Student: A loop proline surrounded by the binder's aromatic side chains marks this site on a cupin type-2 domain-containing protein from Streptomycetaceae.

The target is: MKVFRLDDLEAERSANQGAYLRFLTERNMSAGLYALSPGDQDTQQPHAQDEVYLVMSGRASITVGTETTHVARGTVVYVPAGVPHRFHHITEELRVMVVFSPPEA

The starting nanobody is: QVQLQESGGGLVQAGGSLRLSCAASGNVSNIVYSGWYRQAPGKEREFVAGIDSGGITYYADSVKGRFTISRDNAKNTVYLQMNSLKPEDTAVYYCAVWVADPDDPDIWDAYWGQGTQVTVSS

Folding the sequences together gives this model.
């Protein structure tokens, strides 16, 4: 059993001064914590993996393929493998947990 | 508007190779991502390979090491080299591109090819 606390993960991500912290890698999945501030450009690229985002805090929009929606705390977004996506119009500090299947390379 | 023309599909024996081409024409300057997808009968369409505007490539695990995506910017053409083909690779292969709106880079339109049949016999 592996157990993580979001407060501890955020502290680790912040201490490393990175936008992204991968905290779990297993045979069939990986997971990470992603952070964006108002005015940041989301430069992430399409992934070969299926993705699920859980918005833990903040407010923004996301575009997935040709679809756009608002996101806030509690929003869950599925992104199919190979479909481009971007968070944008970030109005509050965004913290997002992401799960990939299969694992990130 | 972007128009896509696919070519290179066909029938091939297991272990063989094919090269798919996707030629893009029209307003091609705002393409942010190009990809190959496939759909076998009775299955959902799945991602195969992709290439972004910076030339970074992405592969589904099922094709990694056997398929290679590449781009010729002078011809606005994306290629899929398919080696060591298996019967499980039998599908209609589609190319797609995402194009950013020139007035708002956060709005994208998708354009799809008509598909090309790839059949791998044992």

How do they meet?

Tutor: Numbering each chain sequentially, without an antibody scheme, that proline is target P84, and binder Y33, W98 and W108 rest against it. In the binder's framework, Y37 hydrogen-bonds to the backbone of target G82, while F47 lies against target A48, A81 and G82. All structures and binding effects here are computed, not measured.

Student: In CDR2, binder Y58 leans on target Q45 and P46. What does Y58N do?

Tutor: Predicted binding is stronger, and this mutant becomes the working design. N58 hydrogen-bonds to the backbone of target P46, which may suit this loop better than ring contact. Elsewhere, binder Y37 settles against target G82, and the backbone of binder P105 gains a hydrogen bond to target R86.

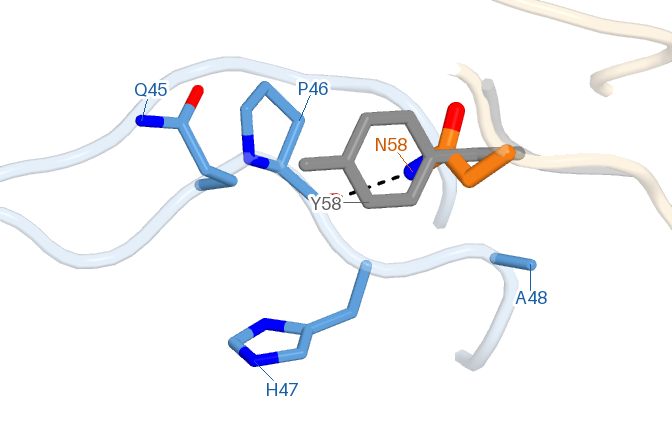
Y58N is shown by target Q45, P46, H47 and A48, with the old side chain gray, the new one orange and target residues blue. In every panel, a dashed line is a polar contact in that particular model; the text goes by what most predictions agree on, which may be fewer bonds.

Student: And D106V, in CDR3?

Tutor: D106 forms a salt bridge with target R86, touches H88, and hydrogen-bonds to H89 and, through its own backbone, T63. The mutation weakens predicted binding. Valine keeps only the H88 contact, suggesting that this patch rewards polar interactions.

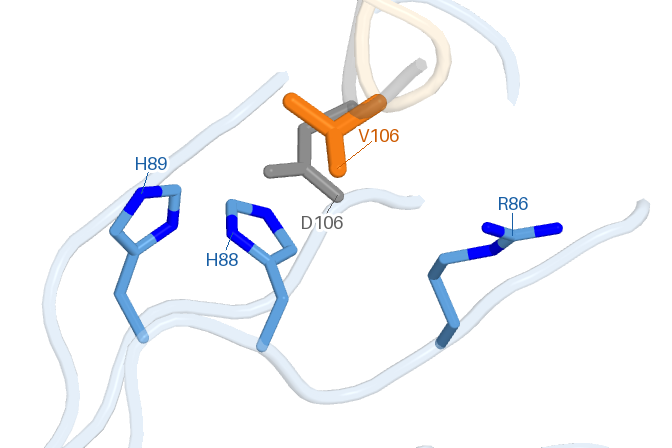
D106V appears beside target R86, H88 and H89.

Student: What about P105D, D106N and W108G together?

Tutor: Binder P105 and D106 both engage target R86, while W108 spans target T63, G65, P84, H85 and R86. Predicted binding is much weaker, with no reliable bound arrangement. CDR3 may lose too much support at once.

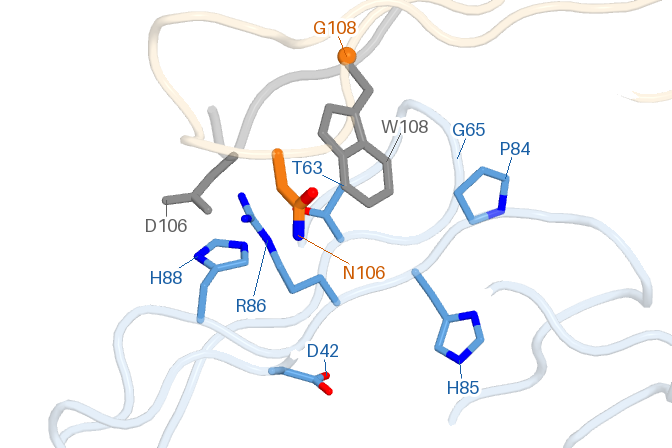
D106N and W108G are overlaid on the earlier pose near target T63, P84, R86 and H88.

Student: Suppose N58Y comes with P105R and D106S, changing the residues bonded to target P46 and R86.

Tutor: That gives far weaker predicted binding and no trustworthy placement. Adding a positive charge and removing a negative one near target R86 may be unfavorable, but the effects cannot be separated.

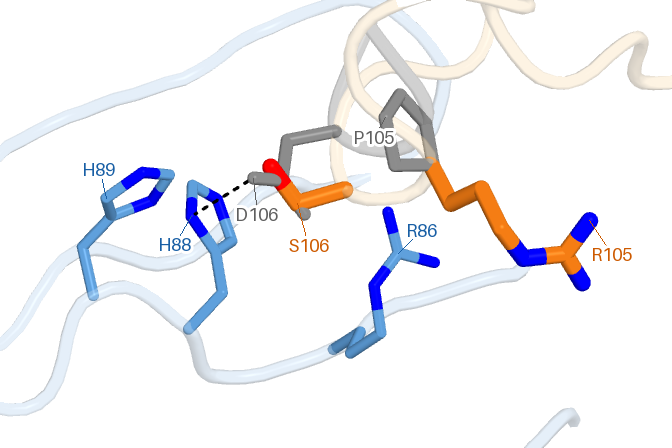
D106S and P105R are drawn with target R86, H88 and H89.

Student: How do Y33V, N58D and P105V fare?

Tutor: Y33, in CDR1, sits against target P46 and P84, while N58 and P105 bond to target P46 and R86 respectively. Binding is predicted to be much weaker. The binder's position is uncertain, so contacts cannot show which mutation is responsible.

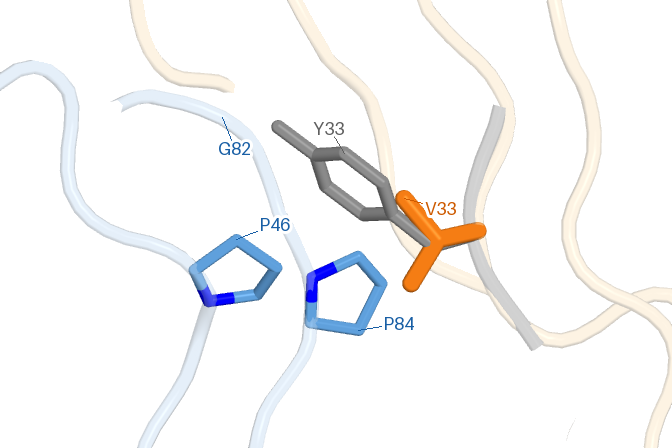
Y33V is laid onto the earlier pose beside target P46, G82 and P84.

Student: What if N58P and D106P replace the partners of target P46 and R86?

Tutor: Predicted binding weakens greatly, and no dependable complex emerges. Proline lacks both a polar side chain and a backbone amide hydrogen, and it may also distort these binder segments.

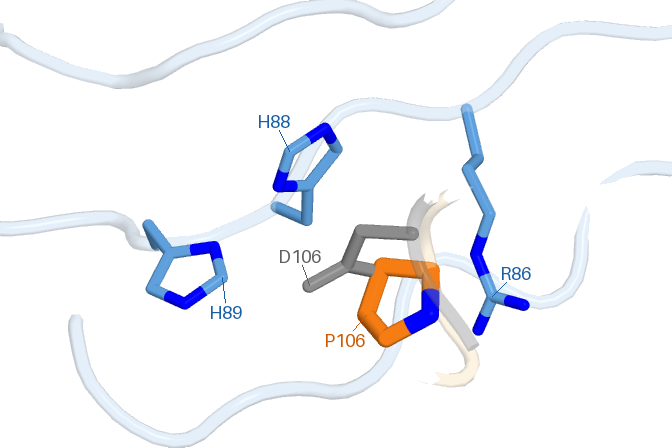
D106P is shown with target R86, H88 and H89.

Student: Binder W98 touches target G65 and P84, and P105 bonds to target R86. What happens with W98S and P105Y?

Tutor: The pair makes predicted binding far weaker and leaves the docking unresolved. Losing tryptophan's broad ring is a plausible cause, though P105Y may contribute.

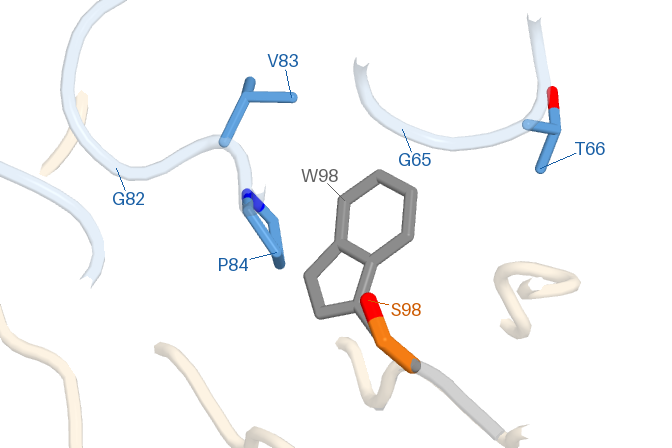
W98S is superimposed on the earlier pose near target G65, V83 and P84.

Student: And Y33I alone, where the tyrosine meets target P46 and P84?

Tutor: Predicted binding is much weaker. Isoleucine still reaches both prolines, although binder W108 loses touch with target G65. The contacts hardly explain so large a change; perhaps a flat aromatic face fits proline rings better than a branched chain does.

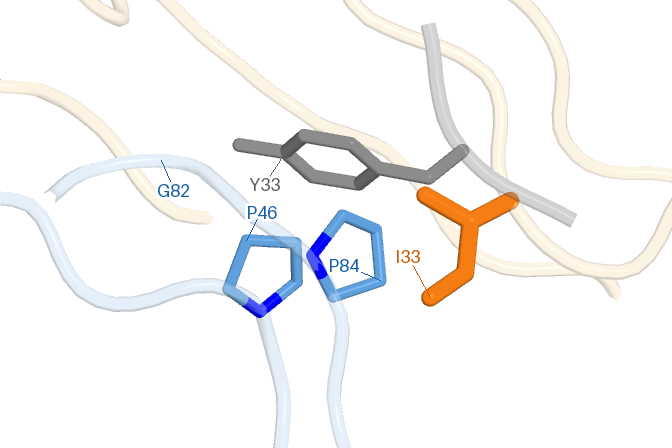
Y33I appears with target P46, G82 and P84.

Student: What about D52N with W108L?

Tutor: Binder D52 hydrogen-bonds to target Q45, and W108 covers target T63, G65 and P84 through R86. Predicted binding strengthens, so both mutations join Y58N in the working design. N52 retains the Q45 bond without a charge, while L108 touches just target G65 and P84. Tryptophan's wider reach seems dispensable here, but neither mutation can be credited alone.

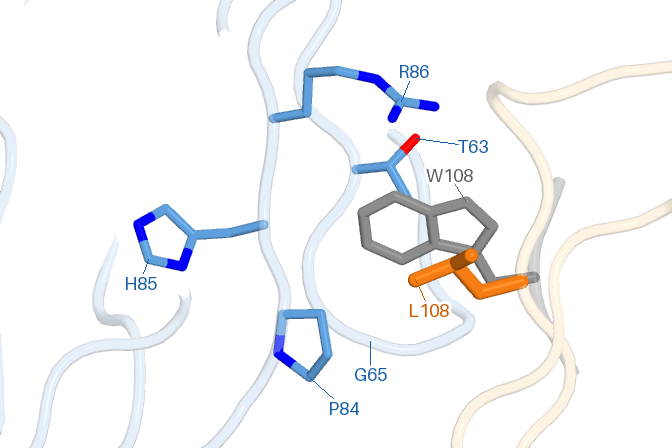
W108L is drawn against target T63, G65, P84, H85 and R86.

Student: How does W98F with D106S compare?

Tutor: W98 now contacts target G65, V83 and P84, and D106 engages target T63, R86 and H88. This mutant has far weaker predicted binding and no credible pose. Serine cannot form the salt bridge, so the smaller ring need not be the cause.

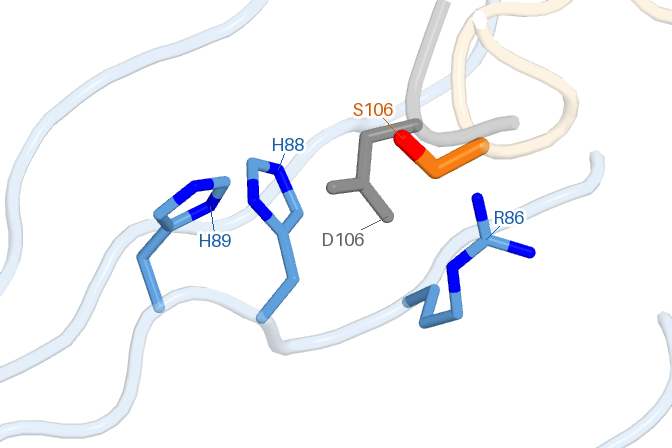
D106S is overlaid on the earlier pose by target R86, H88 and H89.

Student: And W98I by itself, at that same patch of target G65, V83 and P84?

Tutor: Much weaker binding is predicted, with no settled placement. Since this mutation stands alone, it suggests that the position needs tryptophan's size or shape as well as its hydrophobicity.

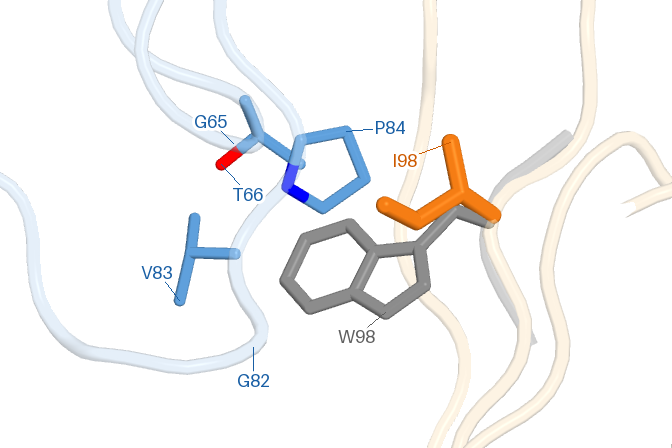
W98I is laid onto the earlier pose near target G65, V83 and P84.

Student: What do N30G, L108W and D109P do together?

Tutor: Binder N30 has no lasting target contact, L108 meets target G65 and P84, and D109 grazes target T66. Predicted binding becomes far weaker, and the arrangement is uncertain. Earlier designs accommodate W108, so altered loop shape from glycine or proline is one possible reason.

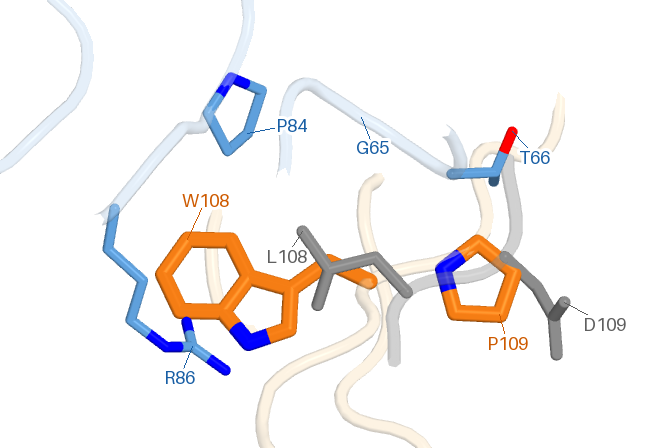
L108W and D109P appear with target G65, T66, P84 and R86.

Student: Binder N58 bonds to the backbone of target P46. What about N58D alone?

Tutor: It sharply weakens predicted binding. D58 instead touches target A48 and bonds to its backbone. Asparagine's side chain can donate a hydrogen bond to a backbone carbonyl, whereas charged aspartate's cannot, which may explain the shift.

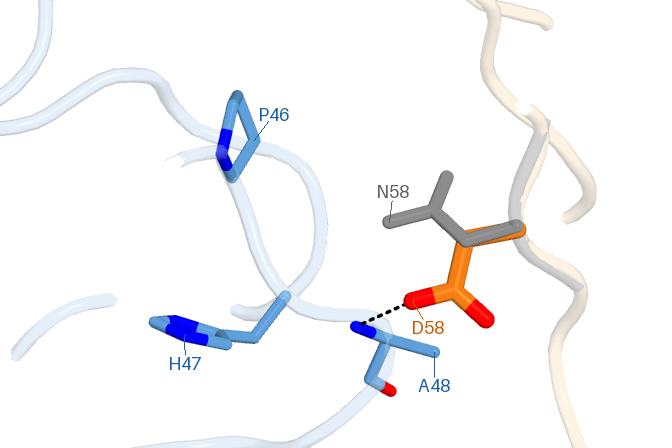
N58D is shown beside target P46, H47 and A48.

Student: And Y33K, replacing the ring against target P46, G82 and P84?

Tutor: Predicted binding is far weaker, with no reliable view of the new contacts. Like isoleucine, lysine probably cannot reproduce the ring's fit, and it brings a charge to a largely nonpolar patch.

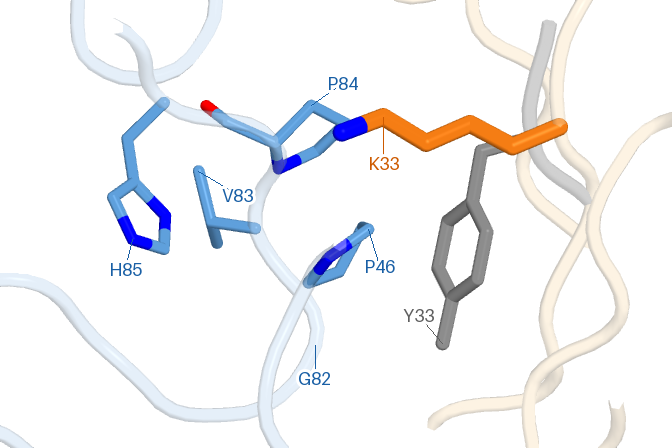
Y33K is superimposed on the earlier pose by target P46, G82 and P84.

Student: What of Y33T, N52D and D109P, at the positions facing the target's prolines, Q45 and T66 respectively?

Tutor: Together they give much weaker predicted binding and an undetermined pose. That fits the other losses of binder Y33, though no single cause is isolated.

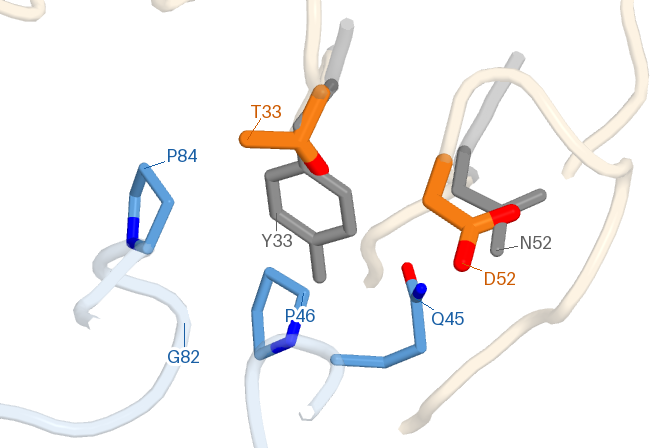
Y33T and N52D are drawn with target Q45, P46, G82 and P84.

Student: Binder V32, I56 and I107 make no consistent contact with the target. What follows from V32I, I56G and I107L?

Tutor: Predicted binding is stronger, and the working design takes all three. L107 just brushes target T68, while I32 and G56 still lack steady partners. The contacts do not explain the gain.

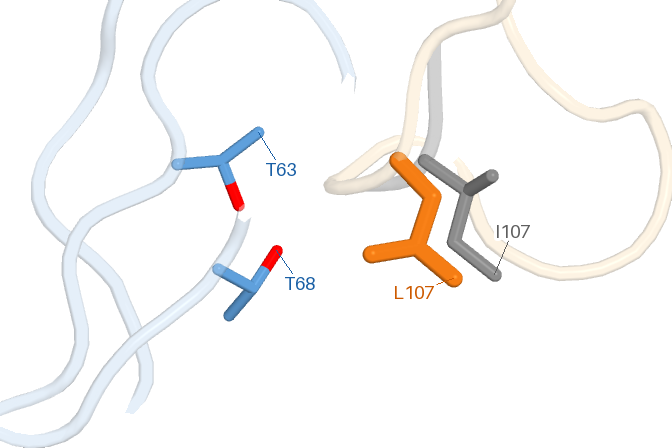
I107L appears near target T63 and T68.

Student: Which design is best overall?

Tutor: The one carrying V32I, D52N, I56G, Y58N, I107L and W108L. Its predicted binding is far stronger than the starting nanobody's, and its interface is modelled with confidence.

Its sequence is: QVQLQESGGGLVQAGGSLRLSCAASGNVSNIIYSGWYRQAPGKEREFVAGINSGGGTNYADSVKGRFTISRDNAKNTVYLQMNSLKPEDTAVYYCAVWVADPDDPDLLDAYWGQGTQVTVSS

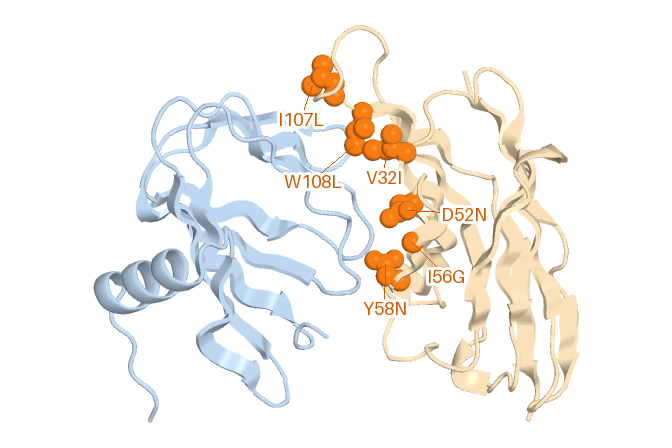
The whole final complex shows the target in pale blue and the binder in pale orange, with side chains that differ from the start as orange spheres.

Student: So what does this target want from a binder?

Tutor: The predictions favor broad rings around target P84: binder Y33, which also reaches target P46, and W98, which also reaches target G65 and V83. Leucine suffices at binder position 108, at least alongside N52. Framework Y37 and F47 stay against target G82, though no mutant tests them.

For polar contacts, they favor neutral amides at binder 58, facing the backbone of target P46, and less certainly at 52, facing target Q45. Aspartate is preferred at binder 106. In the final model it keeps its contacts with target T63 and H88 but lacks the R86 salt bridge, so charge pairing may not be its whole value.

The predictions argue against replacing the rings of binder Y33 or W98 with nonaromatic side chains, putting a negative charge at 58, or giving up D106. Every mutant that adds a proline also has much weaker predicted binding, though each carries more than one mutation.